# Changing a nanobody against a DUF2750 domain-containing protein

The target is a DUF2750 domain-containing protein: MATAIPTDVETLIENIRIEQFWWDGVQIKIPFHCVYACIPNPVADEWKLINGVKVPLIRVDKYLIPLWDPFHQNMSEMPKLAVVISHHKGNQFGLFAYPADHIDEHIMLSYDEWFETQSSFQ

The starting nanobody, numbered sequentially along its chain: QVQLQESGGGLVQAGGSLRLSCAASGSNIRFNRSGWYRQAPGKQRELLASITSGGKTKYADSVKDRFTISRDNAKNTVYLQINSLKPEDTAVYYCNSIYYSEDGIQFDYWGQGTQVTVSS

Every structure described here, and every gain, loss or neutral effect, is a computational estimate rather than a measurement.

## Phe31 to His, Ser53 to Ala, Gly104 to Arg

Q: What consequence do these changes have for binding?

A: Predicted binding becomes far weaker. In the starting binder, Phe31 in CDR1 has no lasting contact, Ser53 in CDR2 brushes target Ser120 and Phe121, and Gly104 in CDR3 grazes target Lys29, Pro31 and Trp114. Arginine might be repelled by Lys29, but the variant cannot be placed reliably and no change is isolated. The starting design remains the baseline.

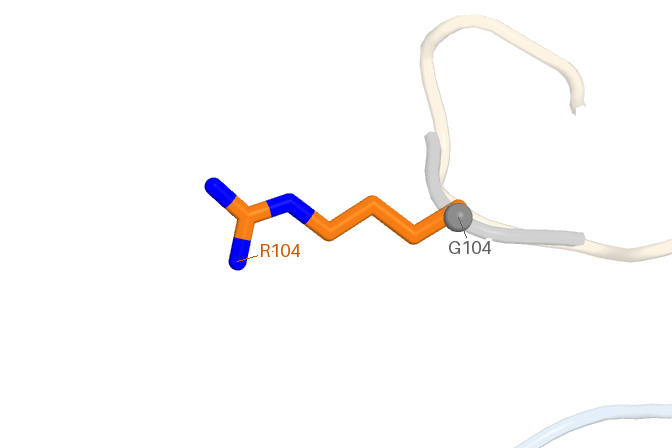
Gly104 to Arg, with the old residue gray and the new orange; target residues, blue in close-ups, are too distant to appear. Dashes in these pictures mark polar contacts in a single prediction; the text goes by what most predictions agree on, which may be fewer bonds.

## Asp103 to Pro

Q: If we swap in proline here, does the binder hold on any differently?

A: Not really; its predicted hold is much as before. Asp103 in CDR3 only skims target His87 and Lys89, whereas proline rests against His87. The negative charge seems dispensable, but the new contact brings no clear benefit, so the baseline stays.

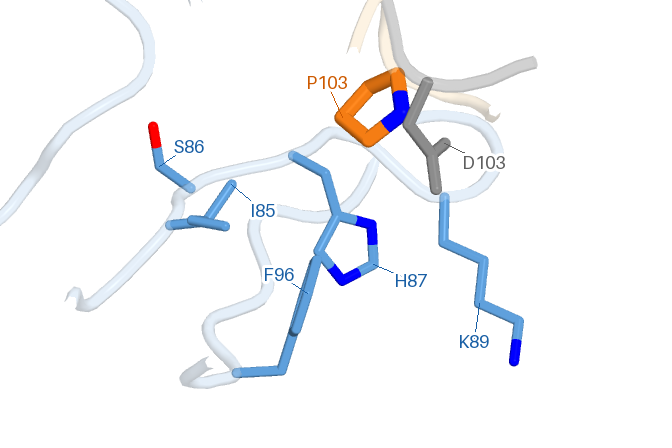
Asp103 to Pro, near target His87, Lys89 and Phe96.

## Arg33 to Gln, Glu102 to Gln, Gln106 to Thr

Q: Do these changes make the association less stable?

A: Yes, the modelled association is far less stable, with no dependable arrangement. Binder Arg33 and Glu102 touch the target only lightly. Gln106 in CDR3, however, pairs backbones with target Lys29, lies against Lys29 and Trp114, and hydrogen-bonds to Thr117. Shorter, branched threonine may lack that reach, though the other changes could contribute. None is kept.

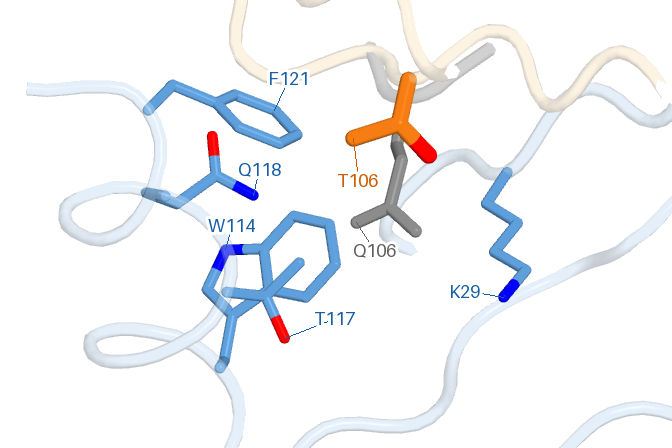
Gln106 to Thr, beside target Lys29, Trp114 and Thr117.

## Asn32 to His, Lys56 to Ser

Q: What's the verdict on this pair?

A: Unfavourable, with much weaker predicted binding and no convincing complex. Asn32 in CDR1 just reaches target Ser120, and Lys56 in CDR2 has no regular partner. Such sparse contacts do not explain the loss. The baseline stands.

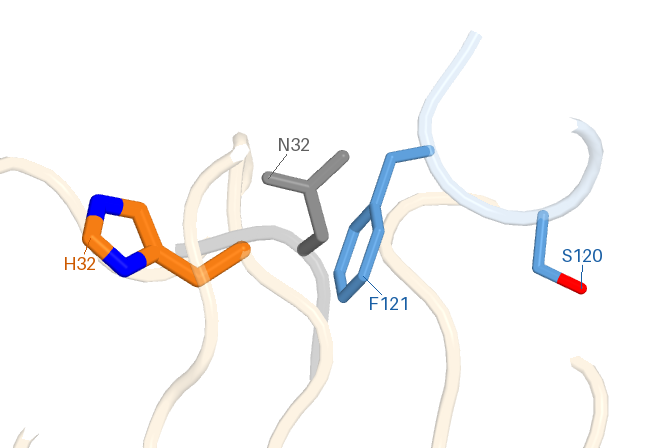
Asn32 to His, with target Ser120 and Phe121.

## Asn32 to His alone

Q: Is this variant predicted to strengthen or weaken binding?

A: It is predicted to weaken it greatly, and is dropped. The binder again has no reliable placement, so histidine suffices for the loss without the Lys56 change. Since asparagine only grazes target Ser120, its value may lie in shaping CDR1.

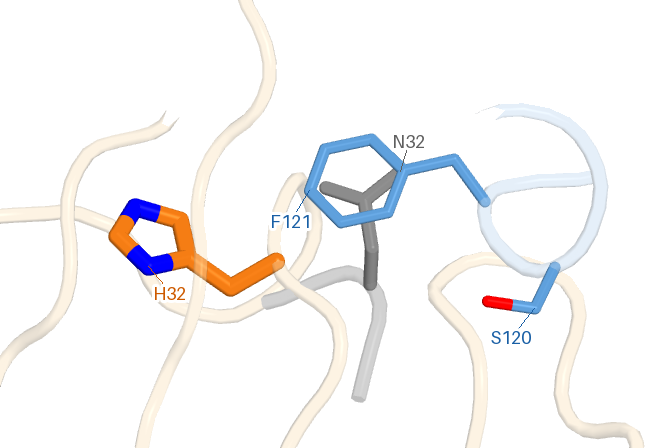
Asn32 to His on its own, near target Ser120 and Phe121.

## Lys58 to Arg, Phe107 to Tyr

Q: Would these changes disrupt binding?

A: Yes, predicted binding is badly disrupted, leaving no trustworthy complex. Lys58 in CDR2 forms a salt bridge with target Glu116, and Phe107 in CDR3 nestles among target Val26, Ile28, Pro70, Phe71 and Tyr98. Arginine keeps the charge, while tyrosine brings a hydroxyl to a largely nonpolar pocket. That makes tyrosine the likelier cause, though it is not tested alone. Neither is kept.

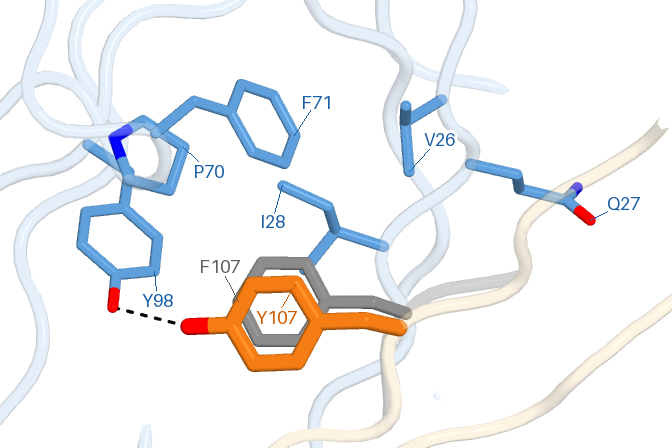
Phe107 to Tyr, among target Val26, Ile28, Pro70, Phe71 and Tyr98.

## Ile105 to Leu

Q: What does this change do to binding?

A: Computed binding becomes far weaker, and the binder's position is uncertain. Ile105 in CDR3 sits against target Ile30, Ile85 and Tyr98. Leucine is similarly large and hydrophobic but branches farther from the backbone, which suggests that shape matters in this version of the loop. Isoleucine stays.

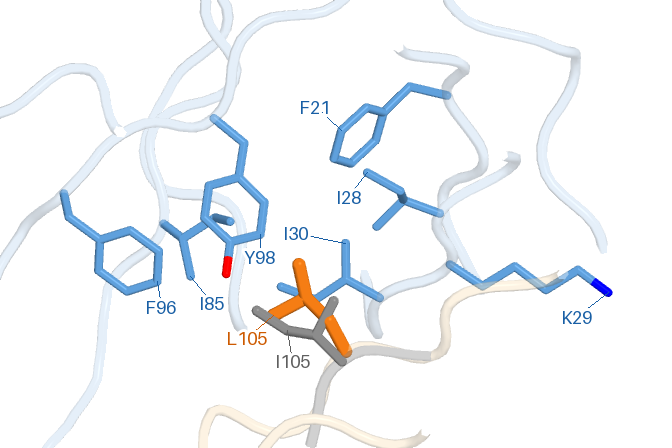
Ile105 to Leu, beside target Ile30, Ile85 and Tyr98.

## Tyr100 to Arg, Glu102 to Ser, Ile105 to Leu

Q: With these CDR3 changes swapped in, does the binder hold on differently?

A: Not really; predicted binding matches the baseline, which is retained. Arg100 trades tyrosine's contacts with target Gln118 for packing against Trp114 and Thr117 and a hydrogen bond to the Trp114 backbone. Ser102 brushes target His87 instead of Lys89. The binder shifts, and Leu105 meets target Ile28, Ile30 and Tyr98.

Binder Asp103 also gains a hydrogen bond to target Tyr98, while binder Gln106 loses its bond to target Thr117. Leucine is thus tolerated in this company, perhaps because the loop sits differently.

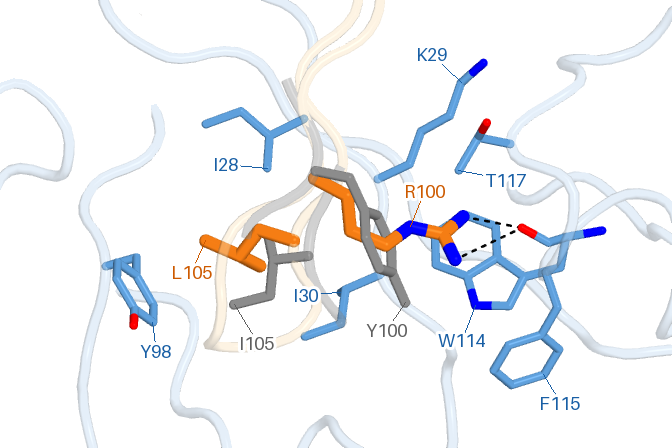
Ile105 to Leu and Tyr100 to Arg, with target Ile28, Ile30, Tyr98, Trp114 and Thr117.

## Gly104 to Phe, Gln106 to Arg

Q: Does this pair make the association less stable?

A: No, the association is predicted to become more stable, and this variant becomes the baseline. Phe104 lays a ring against target Pro31, which glycine hardly reaches. Arg106 preserves the backbone pairing with target Lys29 and the packing against Lys29 and Trp114, and adds a hydrogen bond to the Trp114 backbone.

The binder shifts, its Tyr100 also bonding to that backbone and its framework Leu47 meeting target Phe121. These gains may outweigh having positive Arg106 near Lys29, but neither change can be credited alone.

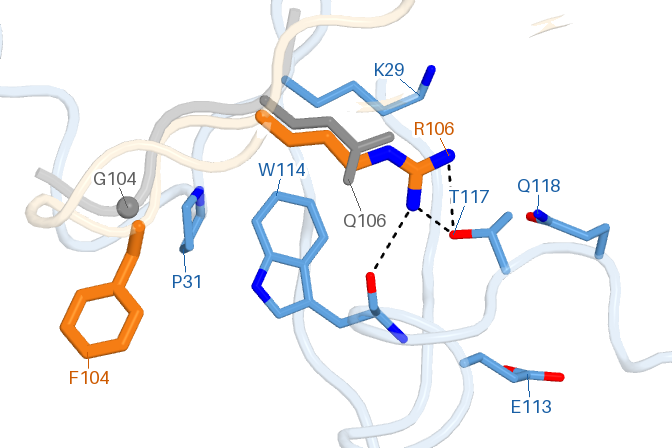
Gln106 to Arg and Gly104 to Phe, with target Lys29, Pro31 and Trp114.

## Phe107 to Trp

Q: What's the verdict on tryptophan here?

A: Unfavourable, with weaker computed binding. Tryptophan still reaches target Val26, Ile28, Pro70 and Tyr98 but loses Phe71. The larger ring probably fits the pocket less well, and gains elsewhere, such as binder Phe104 meeting target Ile30, do not compensate. Phenylalanine stays.

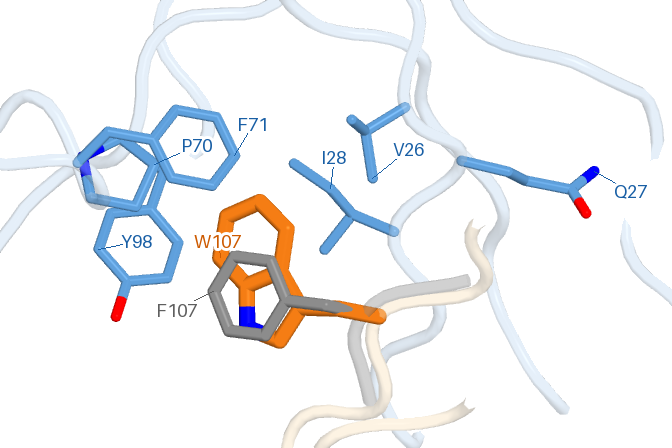
Phe107 to Trp, among target Val26, Ile28, Pro70, Phe71 and Tyr98.

## Lys56 to Ser, Tyr100 to Pro, Asp108 to Ile

Q: Is this variant expected to strengthen or weaken binding?

A: It is expected to weaken it sharply. Pro100 gives up tyrosine's hydrogen bond to target Trp114 and its packing against Trp114 and Phe115. Ile108 in CDR3 still pairs backbones with target Gln27 and lies against Lys29, but cannot form aspartate's salt bridge to that lysine. Binder position 56 has no lasting contact either way. The binder shifts, and either CDR3 loss could be responsible. The baseline is unchanged.

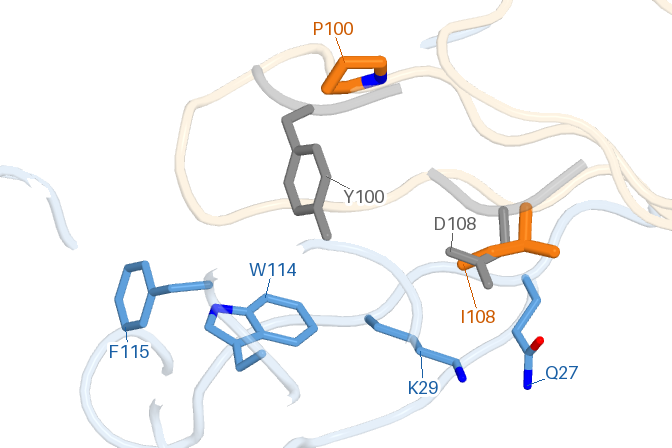
Asp108 to Ile and Tyr100 to Pro, with target Gln27, Lys29, Trp114 and Phe115.

## Arg30 to Lys, Thr52 to Ala, Asp103 to Pro

Q: Would this combination disrupt binding?

A: No, it enhances predicted binding, and all three changes enter the baseline. Positions 30 in CDR1 and 52 in CDR2 have no persistent contact before or after. Asp103 has none in this setting either, but the Pro103 backbone hydrogen-bonds to target Trp114. Binder Lys58 gains contact with target Ser119, while binder Arg106 loses its hydrogen bond to Trp114.

Proline, neutral earlier, may usefully stiffen a loop that now carries Phe104 and Arg106, although its effect is not separated from the others.

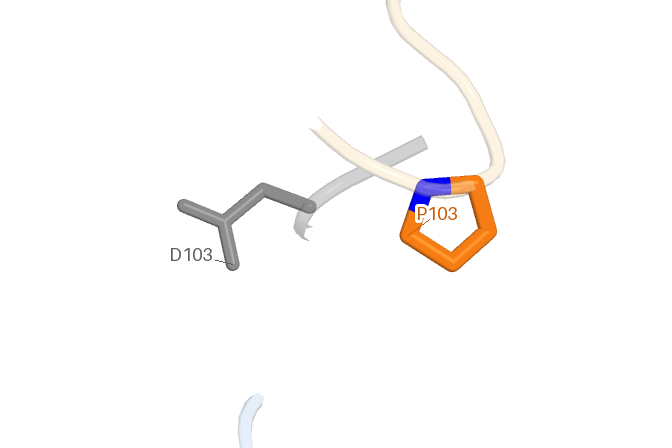
Asp103 to Pro, with the old binder overlaid on the new pose and no target residue near enough to draw.

## Ala52 to Thr, Lys58 to Thr

Q: What consequence do these CDR2 changes have?

A: Predicted binding becomes weaker. Position 52 has no steady partner with either residue, while Thr58 loses lysine's contact with target Ser119. The shorter reach is a plausible cause, but restoring Thr52 could also matter indirectly. Both changes are set aside.

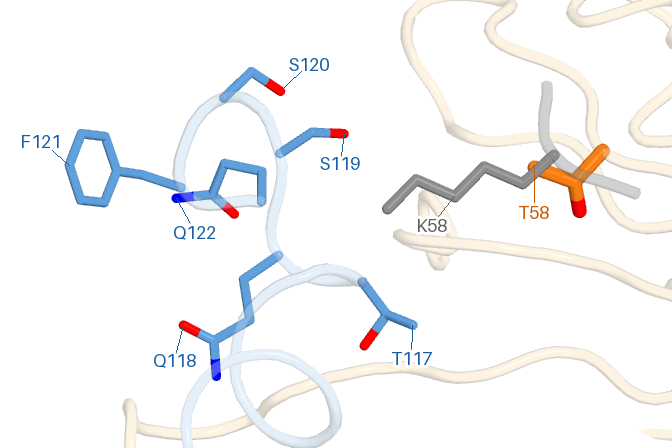
Lys58 to Thr, alongside target Thr117 through Gln122.

## Tyr59 to Ile, Pro103 to Phe, Tyr109 to Leu

Q: If we swap these in, does the binder hold on any differently?

A: Yes, its modelled hold loosens. Phe103 settles against target His87 and Phe96, without proline's backbone bond to Trp114. Ile59 in CDR2 loses a faint contact with target Phe121, while Leu109 in CDR3 still touches target Val26. The binder shifts, gaining contacts with target Phe71 and Gln73 but drawing its Phe104 off target Pro31 and Cys34. That exchange may explain the loss. The baseline stays.

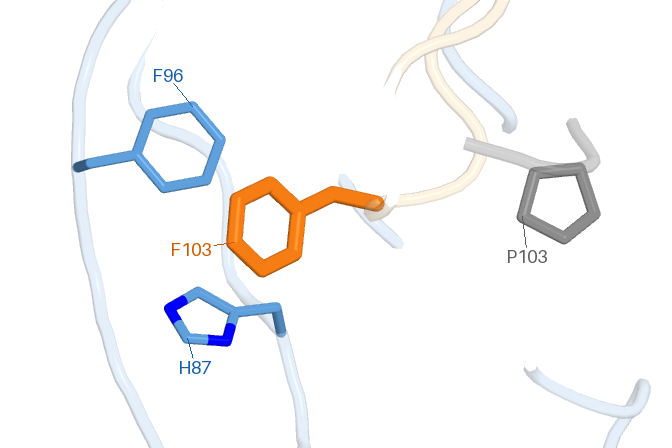
Pro103 to Phe, near target His87 and Phe96, with the old binder overlaid on the new pose.

## Phe107 to His

Q: Does histidine here make the association less stable?

A: Yes, it is predicted to be far less stable, with no credible bound arrangement. In the baseline, Phe107 contacts target Val26, Ile28, Pro70 and Phe71. A smaller, polar ring probably fills this pocket poorly and costs more to remove from water. Phenylalanine is retained.

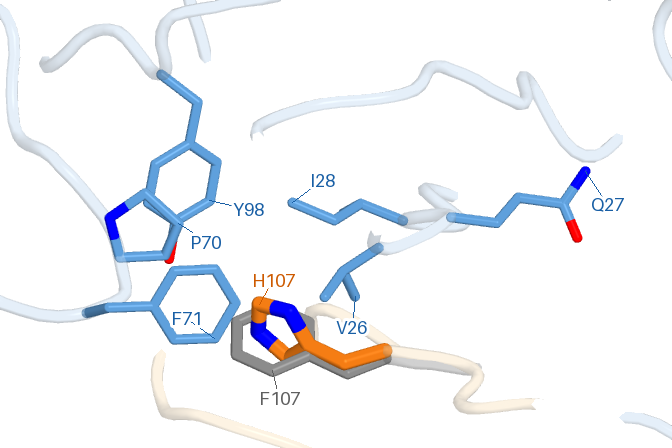
Phe107 to His, among target Val26, Ile28, Pro70 and Phe71.

## Glu102 to Ser

Q: What's the verdict on this change by itself?

A: Favourable: predicted binding improves, and serine is kept. Neither residue has a lasting target contact, and binder Lys58 loses its contact with target Ser119, so the contacts do not explain the gain. An effect on loop shape or overall charge is possible.

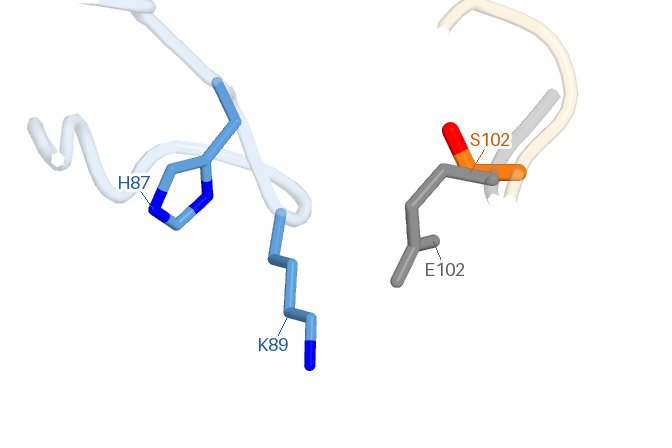
Glu102 to Ser, with target His87 and Lys89.

## What this target wants from a binder

The best design overall carries Arg30 to Lys, Thr52 to Ala, Glu102 to Ser, Asp103 to Pro, Gly104 to Phe and Gln106 to Arg. It is predicted to bind far better than the start, with a confidently modelled interface.

Its sequence: QVQLQESGGGLVQAGGSLRLSCAASGSNIKFNRSGWYRQAPGKQRELLASIASGGKTKYADSVKDRFTISRDNAKNTVYLQINSLKPEDTAVYYCNSIYYSSPFIRFDYWGQGTQVTVSS

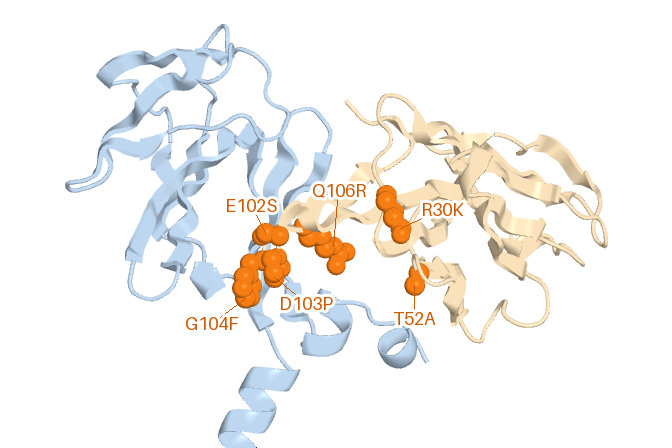
The final complex, with the target pale blue, the binder pale orange and side chains that differ from the start as orange spheres.

The predictions favour a CDR3 whose backbone pairs with the target's strand, binder Arg106 with target Lys29 and binder Asp108 with target Gln27. They favour a long side chain at 106 reaching target Trp114, and an acidic one at 108 for Lys29. Between them, phenylalanine at 107 suits the hydrophobic pocket best of the rings tried.

Around this core, the favoured binder sets aromatic Phe104 on target Pro31 and Cys34, branched Ile105 on target Tyr98, and Tyr109 on target Val26. Its Tyr100 both packs against and hydrogen-bonds to target Trp114, with small Ser102 and rigid Pro103 nearby in the loop. Outside CDR3, long basic side chains reach the target's C-terminal stretch: binder Arg33 to Glu116, and binder Lys56 and Lys58 to Gln122.

The predictions argue against histidine at binder position 32, a larger or more polar ring at 107, and leucine at 105 on its own. Threonine at 58 or 106, proline at 100 and isoleucine at 108 are also suspect, though each appears only alongside other changes.